The target is PuuR, a DNA-binding transcriptional repressor from Eubacteriales, and the binder is a nanobody. Interfaces were generated by a model and scored by prediction, so every structure and outcome below is computed, not measured.

Target, PuuR: MIGKTLRDLRRKKGLSLRRLARETDLSHGFICDIEHGRCKPSIATLIVLANYFEVKPEFFLNTTVVNSDHKPELTGTDGQ
Starting nanobody: QVQLQESGGGLVQPGGSLRLSCAASGRTISKYVMSWFRQAPGKEREFVAVADWSRGLIFYADSVQGRFTVSRDDAKNTVYLQMNSLKPEDTAVYYCAIDIGTPGRRSNIYWGQGTQVTVSA

In silico complex, binder last:
């Protein structure tokens, strides 16, 4: 979900992966991984991206934080 | 490695105010992104507020913008959520979270146990 959104935002601005990486101080490999759904970026990374694209971070934070691939179940169910 | 303990929840009338606290141990909160989420019965956990103090970036969900304020006390290693003009739809369990993942890194989030906020006439 966030990967498609990030790719759409990047392409709307006409940015290559390398250009976006340079302007956000992220590696282009990491951005590529995000776009292909291979990793869940930190909240700090999501804030950087939201601020760069001038979009509301709420959209990213609701989808990524709740569905982390490092936790197979939602953390709010039993606090473990 | 990291433990978070929320407090300050309770029962309040519409229009009232509450201040939630989130005391952290194991990590210095000013170095990391701290956030607040909430979960009403039968709903998914939703974003409330996030603070990246090192970058000076603070964001709120549209539903709480202008009513809620995030702050911190570094001596107590504690994050606060000041909630003003509370509405019945703010009723939820409120959770704080710390993401020790930095920019360009994967997410690594720790959650508190939550504190109940109930807004009722």
């Amino acid at each position: 979900m966030i990967g498609k959104t990030l790719r759409d935002l990047r392409r709307k601005k006409g940015l290559s992966l390398r250009r976006l990486a340079r302007e956000t101080d992220l590696s282009h490999g990491f951005i590529c991984d995000i776009e292909h759904g291979r990793c869940k970026p930190s909240i700090a990374t999501l804030i950087v991206l939201a601020n760069y694209f001038e979009v509301k971070p709420e959209f990213f934070l609701n989808t990524t934080v709740v569905n982390s691939d490092h936790k197979p179940e939602l953390t709010g169910t039993d606090g473990q | 490695q990291v433990q978070l303990q929320e407090s300050g929840g309770g029962l309040v009338q519409p229009g009232g105010s509450l201040r939630l606290s989130c005391a952290a141990s194991g990590r210095t909160i000013s170095k990391y992104v701290m956030s607040w989420f909430r979960q009403a019965p039968g709903k998914e956990r939703e974003f409330v507020a996030v603070a990246d103090w090192s970058r000076g970036l603070i964001f709120y969900a549209d539903s709480v913008q202008g009513r809620f304020t995030v702050s911190r006390d570094d001596a107590k290693n504690t994050v606060y959520l000041q909630m003003n003009s509370l509405k019945p739809e703010d009723t939820a369990v409120y959770y704080c979270a710390i993401d020790i993942g930095t920019p360009g890194r994967r997410s690594n989030i720790y959650w508190g146990q939550g504190t109940q906020v109930t807004v009722s006439a």

Residues are numbered sequentially along each chain, so the nanobody numbers do not follow an antibody scheme.

In the starting pose, the nanobody lay across a mostly greasy patch of PuuR, centred on target residues I43, A44 and I47, with P57, E58, L61 and V65 at its edge. CDR3 did much of the work. The side chain of D99 hydrogen-bonded to the backbone of target I43, while the backbones of T102, R105 and S107 made hydrogen bonds along the target's C39–S42 loop. G104 added a backbone hydrogen bond to target T45, and P103 rested against target A44. V33 in CDR1 and V50 in CDR2 covered target I43, A44, I47 and L61 between them. From the framework, F47 sat against target E58 and L61, F37 and W111 met target V65, and D62 formed a salt bridge with target K56, although it also lay close to the like-charged E58.

## R106N

This swap was in CDR3, where R106 leaned on target C39. Computed binding stayed about level, and the working design was left as it was. N106 had only light contact with target F30 and the C39–S42 loop, and D62 lost its packing against target K56. The arginine's charge had no charged partner here, which may be why a smaller, neutral side chain cost so little.

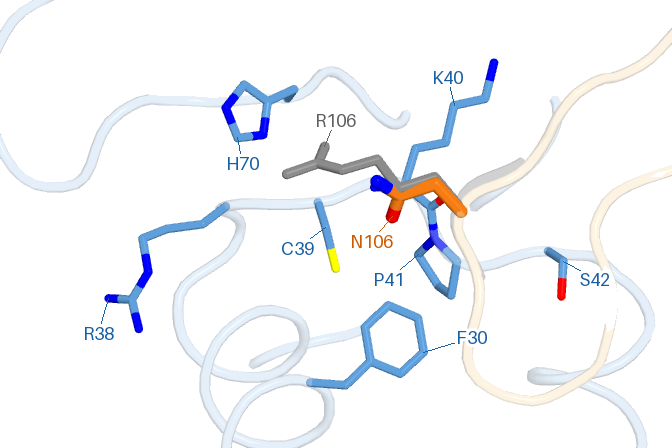
R106N, with target residues F30, C39, K40, P41 and S42 around the swapped side chain; the old side chain is gray, the new one orange and the target's residues blue. Dashes in these pictures mark polar contacts in a single prediction; the text counts only contacts that most of the models share.

## D99Y

D99 sat in CDR3, touching target S42 and I43, with its side chain hydrogen-bonded to the backbone of I43. With tyrosine there, the design was far less likely to bind, by the model, and the swap was dropped. The model could not settle on a reliable placement for the variant, so its contacts cannot be read. The swap removed a small, charged side chain and put a bulky aromatic in its place, a plausible reason for the loss.

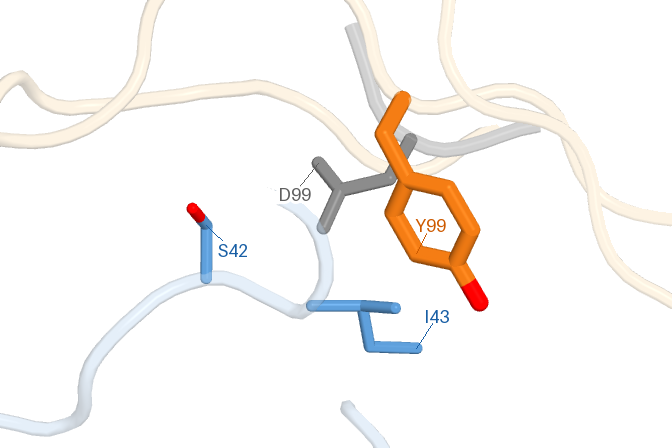
D99Y, shown beside target residues S42 and I43.

## G101A

G101, also in CDR3, made only slight contact with target S42 and A44. The model saw next to no change in binding with alanine, so the working design stood. A101 touched the same two residues just as lightly, and neighbouring P103 gained a contact with target V48. One extra methyl group at the margin of the interface probably had little to offer.

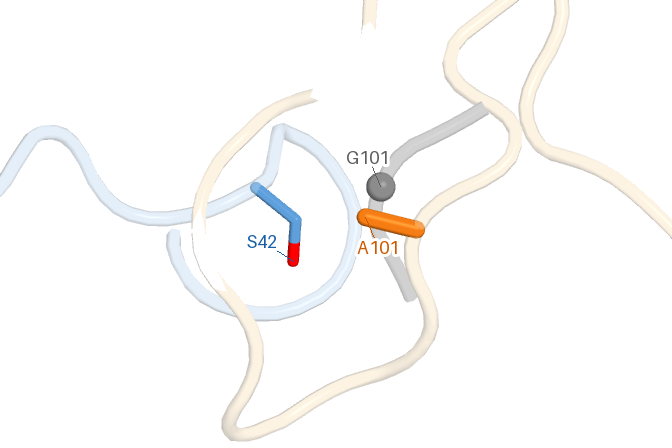
G101A, next to target residue S42.

## G104N, R106P and S107M

Three CDR3 swaps were made together. Before them, G104 gave a backbone hydrogen bond to target T45, R106 rested on C39, and S107 paired with K40 backbone to backbone. The combined design was more likely to bind, by the model, and became the working design.

N104 now reached target L26 and F30, and its side chain hydrogen-bonded to the backbone of S27. M107 kept the backbone pairing with K40 and spread over K40, P41, S42 and V65. P106 made only light contacts. There were costs too: V33 lost its contact with target I47, and I109 its packing on I43. The larger, greasier side chain at 107 and the new polar contact at 104 may both have helped, but the three swaps were not separated.

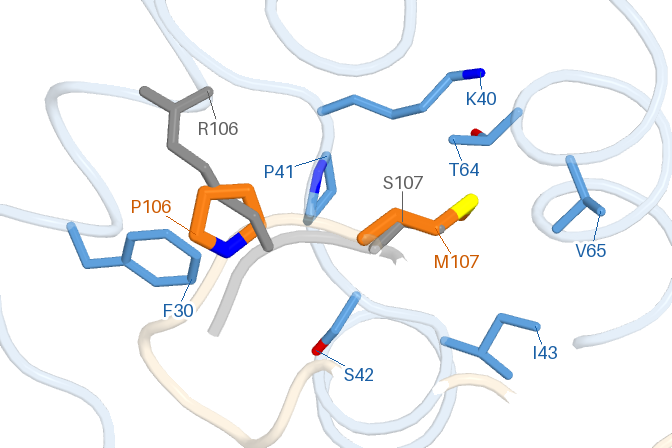
S107M and R106P, with target residues F30, K40, P41, S42, I43 and V65.

## D99L

On the new working design, D99 still held its hydrogen bond to the backbone of target I43. Leucine at this position brought a large drop in computed binding, and the swap was not kept. Again the model gave no placement worth trusting, so there are no new contacts to interpret. Leucine is close to aspartate in size but has neither charge nor hydrogen-bonding ability, which suggests that the polar character of D99 mattered.

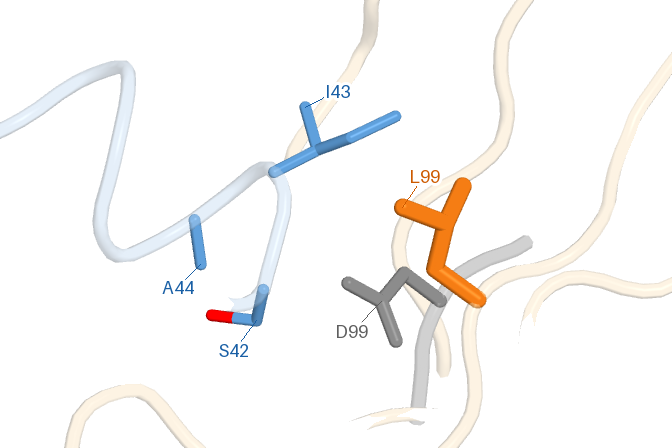
D99L, near target residues S42, I43 and A44.

## D99Y on the new working design

The tyrosine swap was tried again, now alongside N104, P106 and M107. It was once more far less likely to bind, by the model, and D99 was retained. This time the contacts could be read. Y99 lay against target S42, I43 and A44, but the hydrogen bond to the I43 backbone was gone and the whole binder had shifted. V33 lost its contact with I43, and the backbone hydrogen bonds from F47 to target N62 and from T102 to S42 disappeared. Tyrosine's bulk probably could not be taken in without disturbing the contacts around it.

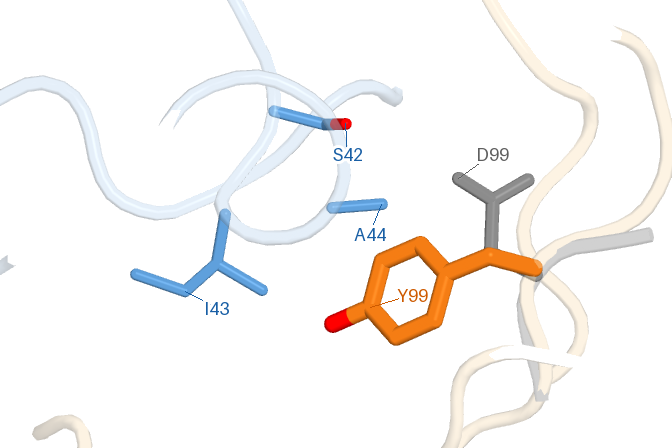
D99Y on the later background, with the old binder laid onto the new pose, near target residues S42, I43 and A44.

## F59V, N104S and R105K

F59, in CDR2, covered target P57. N104 and R105 were neighbours in CDR3, with R105 bonded to target S42 through its backbone. Together the three swaps lowered computed binding, and none was carried forward.

V59 still met P57, and K105 kept both backbone hydrogen bonds to S42. The clearest change was at 104: serine lost the contact with target L26 and the side-chain bond to the S27 backbone, though its own backbone now bonded to T45. Serine's shorter side chain may have been part of the cause, but the smaller residue at 59 cannot be ruled out.

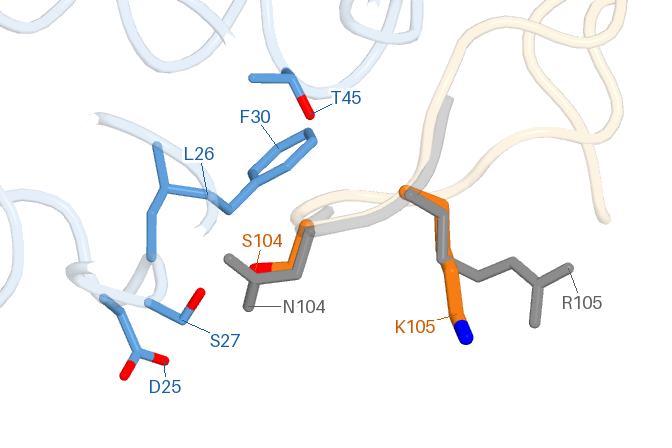
N104S and R105K, with target residues D25, L26, S27, F30 and T45.

## P103L, M107F and I109V

All three swaps were in CDR3. P103 touched target A44, M107 covered the K40–S42 stretch and V65, and I109 made light contact with I43 and V65. Computed binding held steady, and the working design did not change.

L103 moved its contacts to target L26 and V48. F107 kept K40 and V65 but gave up P41 and S42, while V109 packed against I43. Each swap exchanged one nonpolar side chain for another, so the gains and losses may simply have balanced.

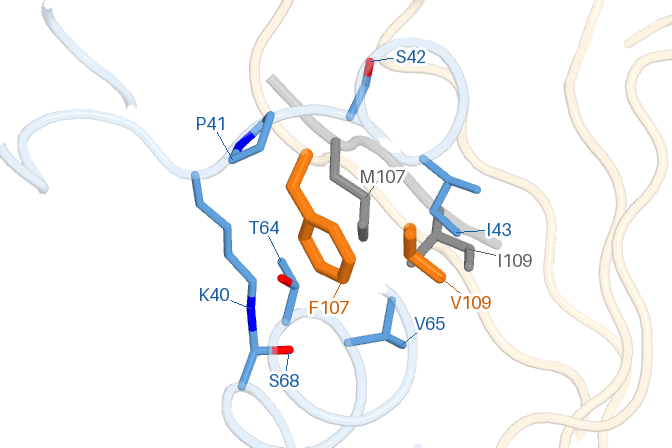
M107F and I109V, with target residues K40, P41, S42, I43 and V65.

## D52W

D52 lay in CDR2, above the greasy centre of the site, where it made only slight contact with target A44 and I47. Tryptophan at this position raised computed binding, and D52W joined the working design. W52 packed against target A44, I47 and V48. All three are nonpolar, so a large aromatic probably suited this surface better than a charged aspartate with no partner of opposite charge.

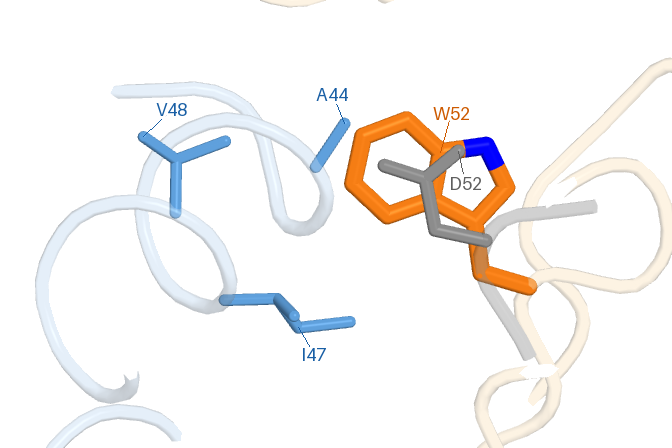
D52W, over target residues A44, I47 and V48.

## L57M

L57, further along CDR2, touched target I47 and N51 only lightly. No real difference in binding was predicted for methionine, and leucine stayed. M57 made the same light contacts with the same two residues. The two side chains are similar in size and both nonpolar, so a flat result is unsurprising.

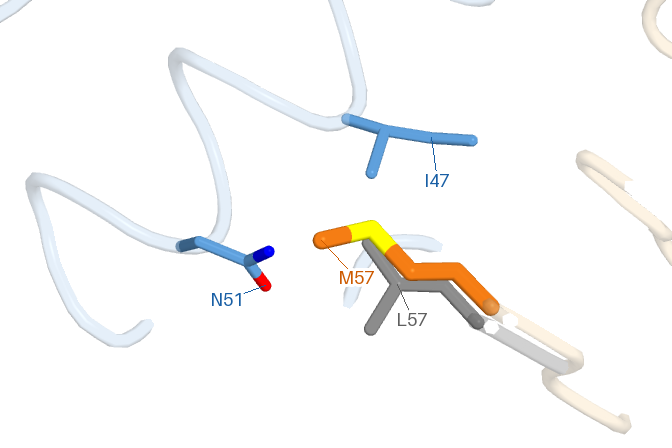
L57M, beside target residues I47 and N51.

## L57F, D99T and Y110H

This design combined a CDR2 swap at 57 with two in CDR3. Y110 had no steady contact with the target, and neither did its histidine replacement. The combination was less likely to bind, by the model, and the working design was kept.

F57 gained contacts with target I47 and P57, but V50 lost its contacts with I47 and L61, and F59 lost I47. T99 still touched I43 without the hydrogen bond to its backbone. P103 and P106 picked up a few contacts, evidently not enough to compensate. Losing the charged side chain at 99 is one likely contributor, though the swaps were not tested apart.

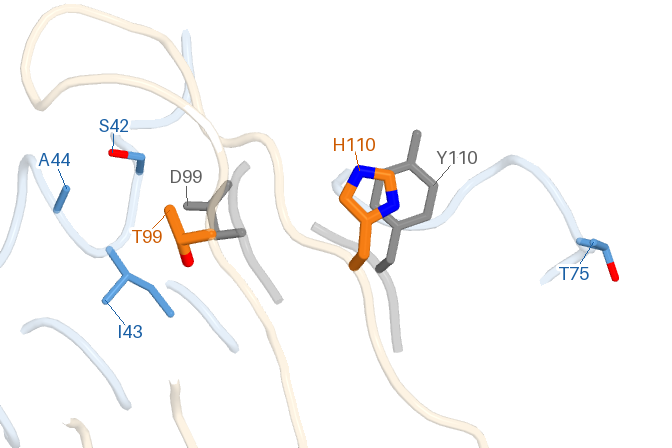
D99T and Y110H, with target residues S42, I43 and A44.

## P103F

P103 sat near the tip of CDR3 and met the target only at A44. With phenylalanine there, the design was more likely to bind, by the model, and it became the working design. F103 reached target D25, L26, A44, T45 and V48. N104 lost its contact with F30, while P106 gained one with C39. The wider nonpolar contact of an aromatic ring, especially with L26, A44 and V48, is the probable reason.

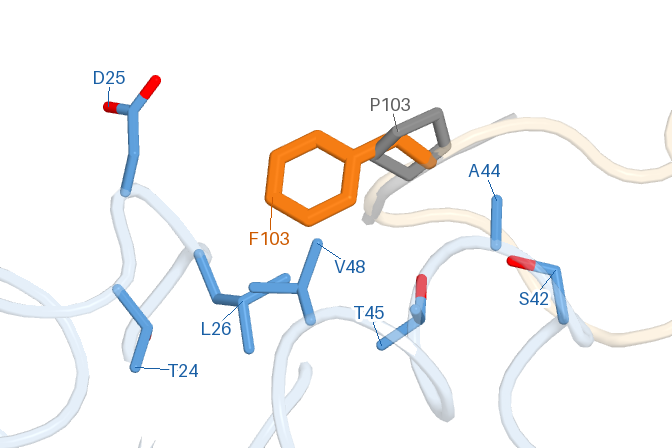
P103F, among target residues D25, L26, A44, T45 and V48.

## S35R, G101P and I109P

S35 in CDR1 and G101 and I109 in CDR3 each made only slight contact with the target, at I43, S42, and I43 with V65 respectively. Swapping all three caused a steep fall in computed binding, and the working design was left alone. The model gave no dependable placement, so contacts cannot explain the result. Two added prolines, which stiffen a backbone, may have disturbed the shape of CDR3, and a large charged arginine at 35 may also have hurt.

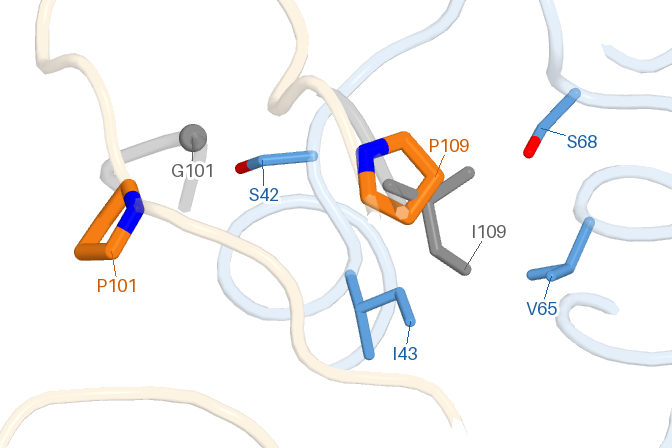
I109P and G101P, with the variant laid onto the earlier design's pose, near target residues S42, I43 and V65.

## R55H

R55, in CDR2, brushed target V48 and little else. Histidine made almost no difference to computed binding, and arginine stayed. H55 had no lasting contact with the target, and V50 lost its contact with I47. Since R55 had contributed so little, there was probably not much to lose.

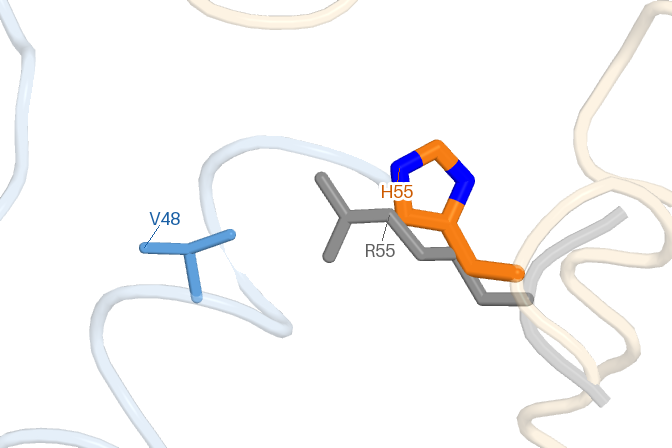
R55H, near target residue V48.

## W52D, F103P and M107S

These three swaps returned positions 52, 103 and 107 to their starting residues, while N104 and P106 remained. The design was far less likely to bind, by the model, and the working design was kept.

D52 touched only target I47, P103 only A44, and S107 only K40, though its backbone pairing with K40 survived. R105 also lost its backbone pairing with S42. The drop fits the earlier gains from W52 and F103, each tested alone, and suggests that lost nonpolar contact was costly. The share due to M107 remains unknown.

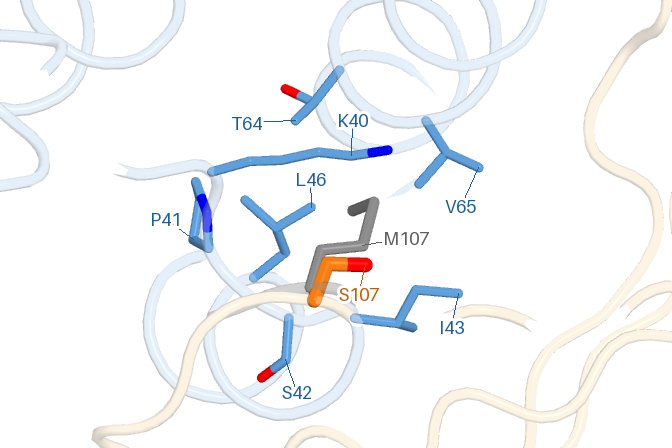
M107S, with target residues K40, P41, S42, I43 and V65.

## R105K

R105 bonded to target S42 through its backbone alone. Lysine left computed binding essentially unchanged, and arginine was retained. K105 made the same backbone hydrogen bonds. Both side chains are positively charged, and the contacts that counted here did not depend on the side chain.

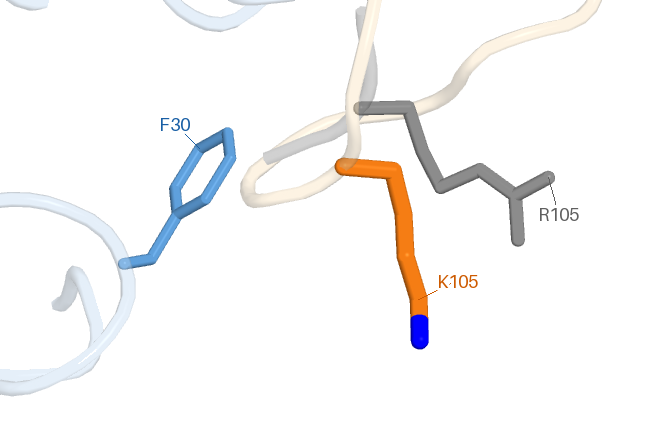
R105K, with target residue F30 nearby.

## D99E

Glutamate keeps the negative charge of D99 but is one carbon longer. Computed binding went down, and aspartate stayed. E99 still touched target S42 and I43 and still hydrogen-bonded to the I43 backbone. The only listed loss was V33's contact with A44, so the contacts explain little of the result. The extra length may have fitted less well.

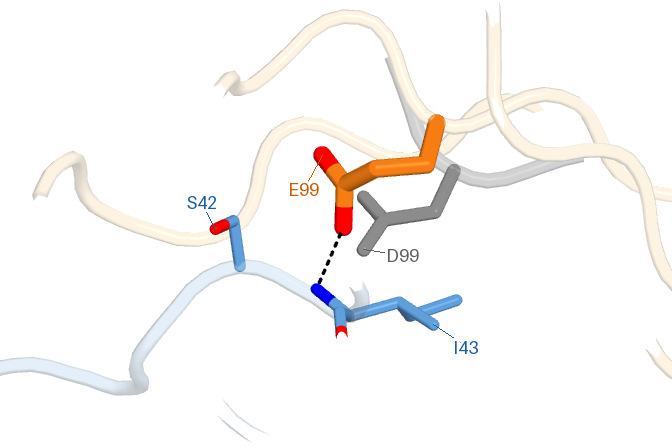
D99E, facing target residues S42 and I43.

## P106Y, M107G and I109L

P106 rested on target F30 and C39, M107 covered K40, P41, S42 and V65, and I109 lightly touched I43 and V65. With all three CDR3 positions swapped, computed binding fell sharply, and the working design was retained.

Y106 kept the contacts with F30 and C39, and L109 packed more firmly on I43 and V65. G107 kept only its backbone pairing with K40. Glycine has no side chain to cover the nonpolar surface, so position 107 is the likeliest source of the loss, though the swaps were not separated.

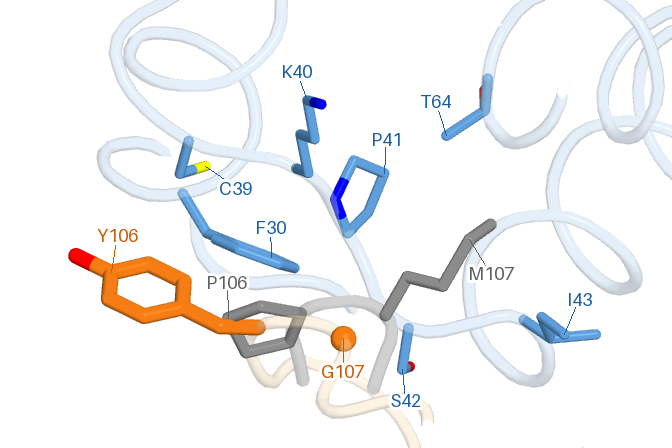
M107G and P106Y, with target residues F30, C39, K40, P41 and S42.

## The final design

The best design was the one reached with P103F. It carried D52W, P103F, G104N, R106P and S107M, and was predicted far more likely to bind than the start, with a confidently modelled interface.

Final nanobody: QVQLQESGGGLVQPGGSLRLSCAASGRTISKYVMSWFRQAPGKEREFVAVAWWSRGLIFYADSVQGRFTVSRDDAKNTVYLQMNSLKPEDTAVYYCAIDIGTFNRPMNIYWGQGTQVTVSA

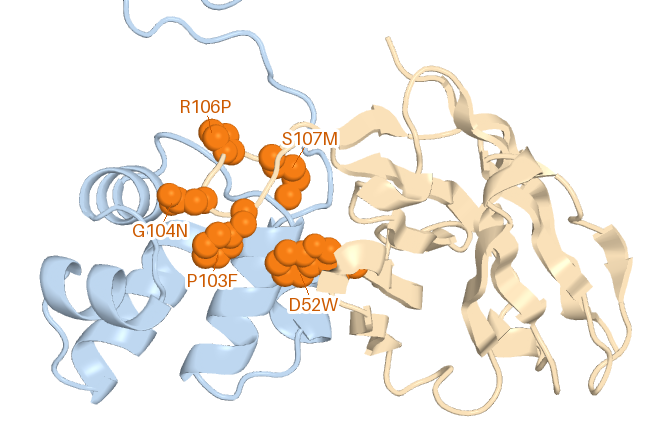
The whole final complex, with the target in pale blue, the binder in pale orange and the side chains that differ from the start as orange spheres.

## What this target wants from a binder

The predictions favor broad nonpolar side chains over the centre of the site. An aromatic at 52 suited target A44, I47 and V48, and one at 103 suited L26, A44 and V48; each was a gain on its own. At 107, a sizeable nonpolar residue looks favorable: methionine arrived in an improved trio, phenylalanine held level in another, and serine and glycine appeared in trios that fell sharply. None of these was tested alone.

Position 99 calls for aspartate. Tyrosine and leucine were far worse, glutamate was worse, and threonine was part of a worse trio. A short, negatively charged side chain that can bond to the backbone of target I43 is the best reading. Asparagine at 104 looks useful for reaching L26 and the S27 backbone, but it was never isolated.

The backbone hydrogen bonds from CDR3 to target K40 and S42 are worth preserving, so extra prolines at 101 and 109 are a risk, though they were tested only together and with S35R. Positions 55, 57 and 105 tolerated similar or modest single swaps and seem to offer little gain.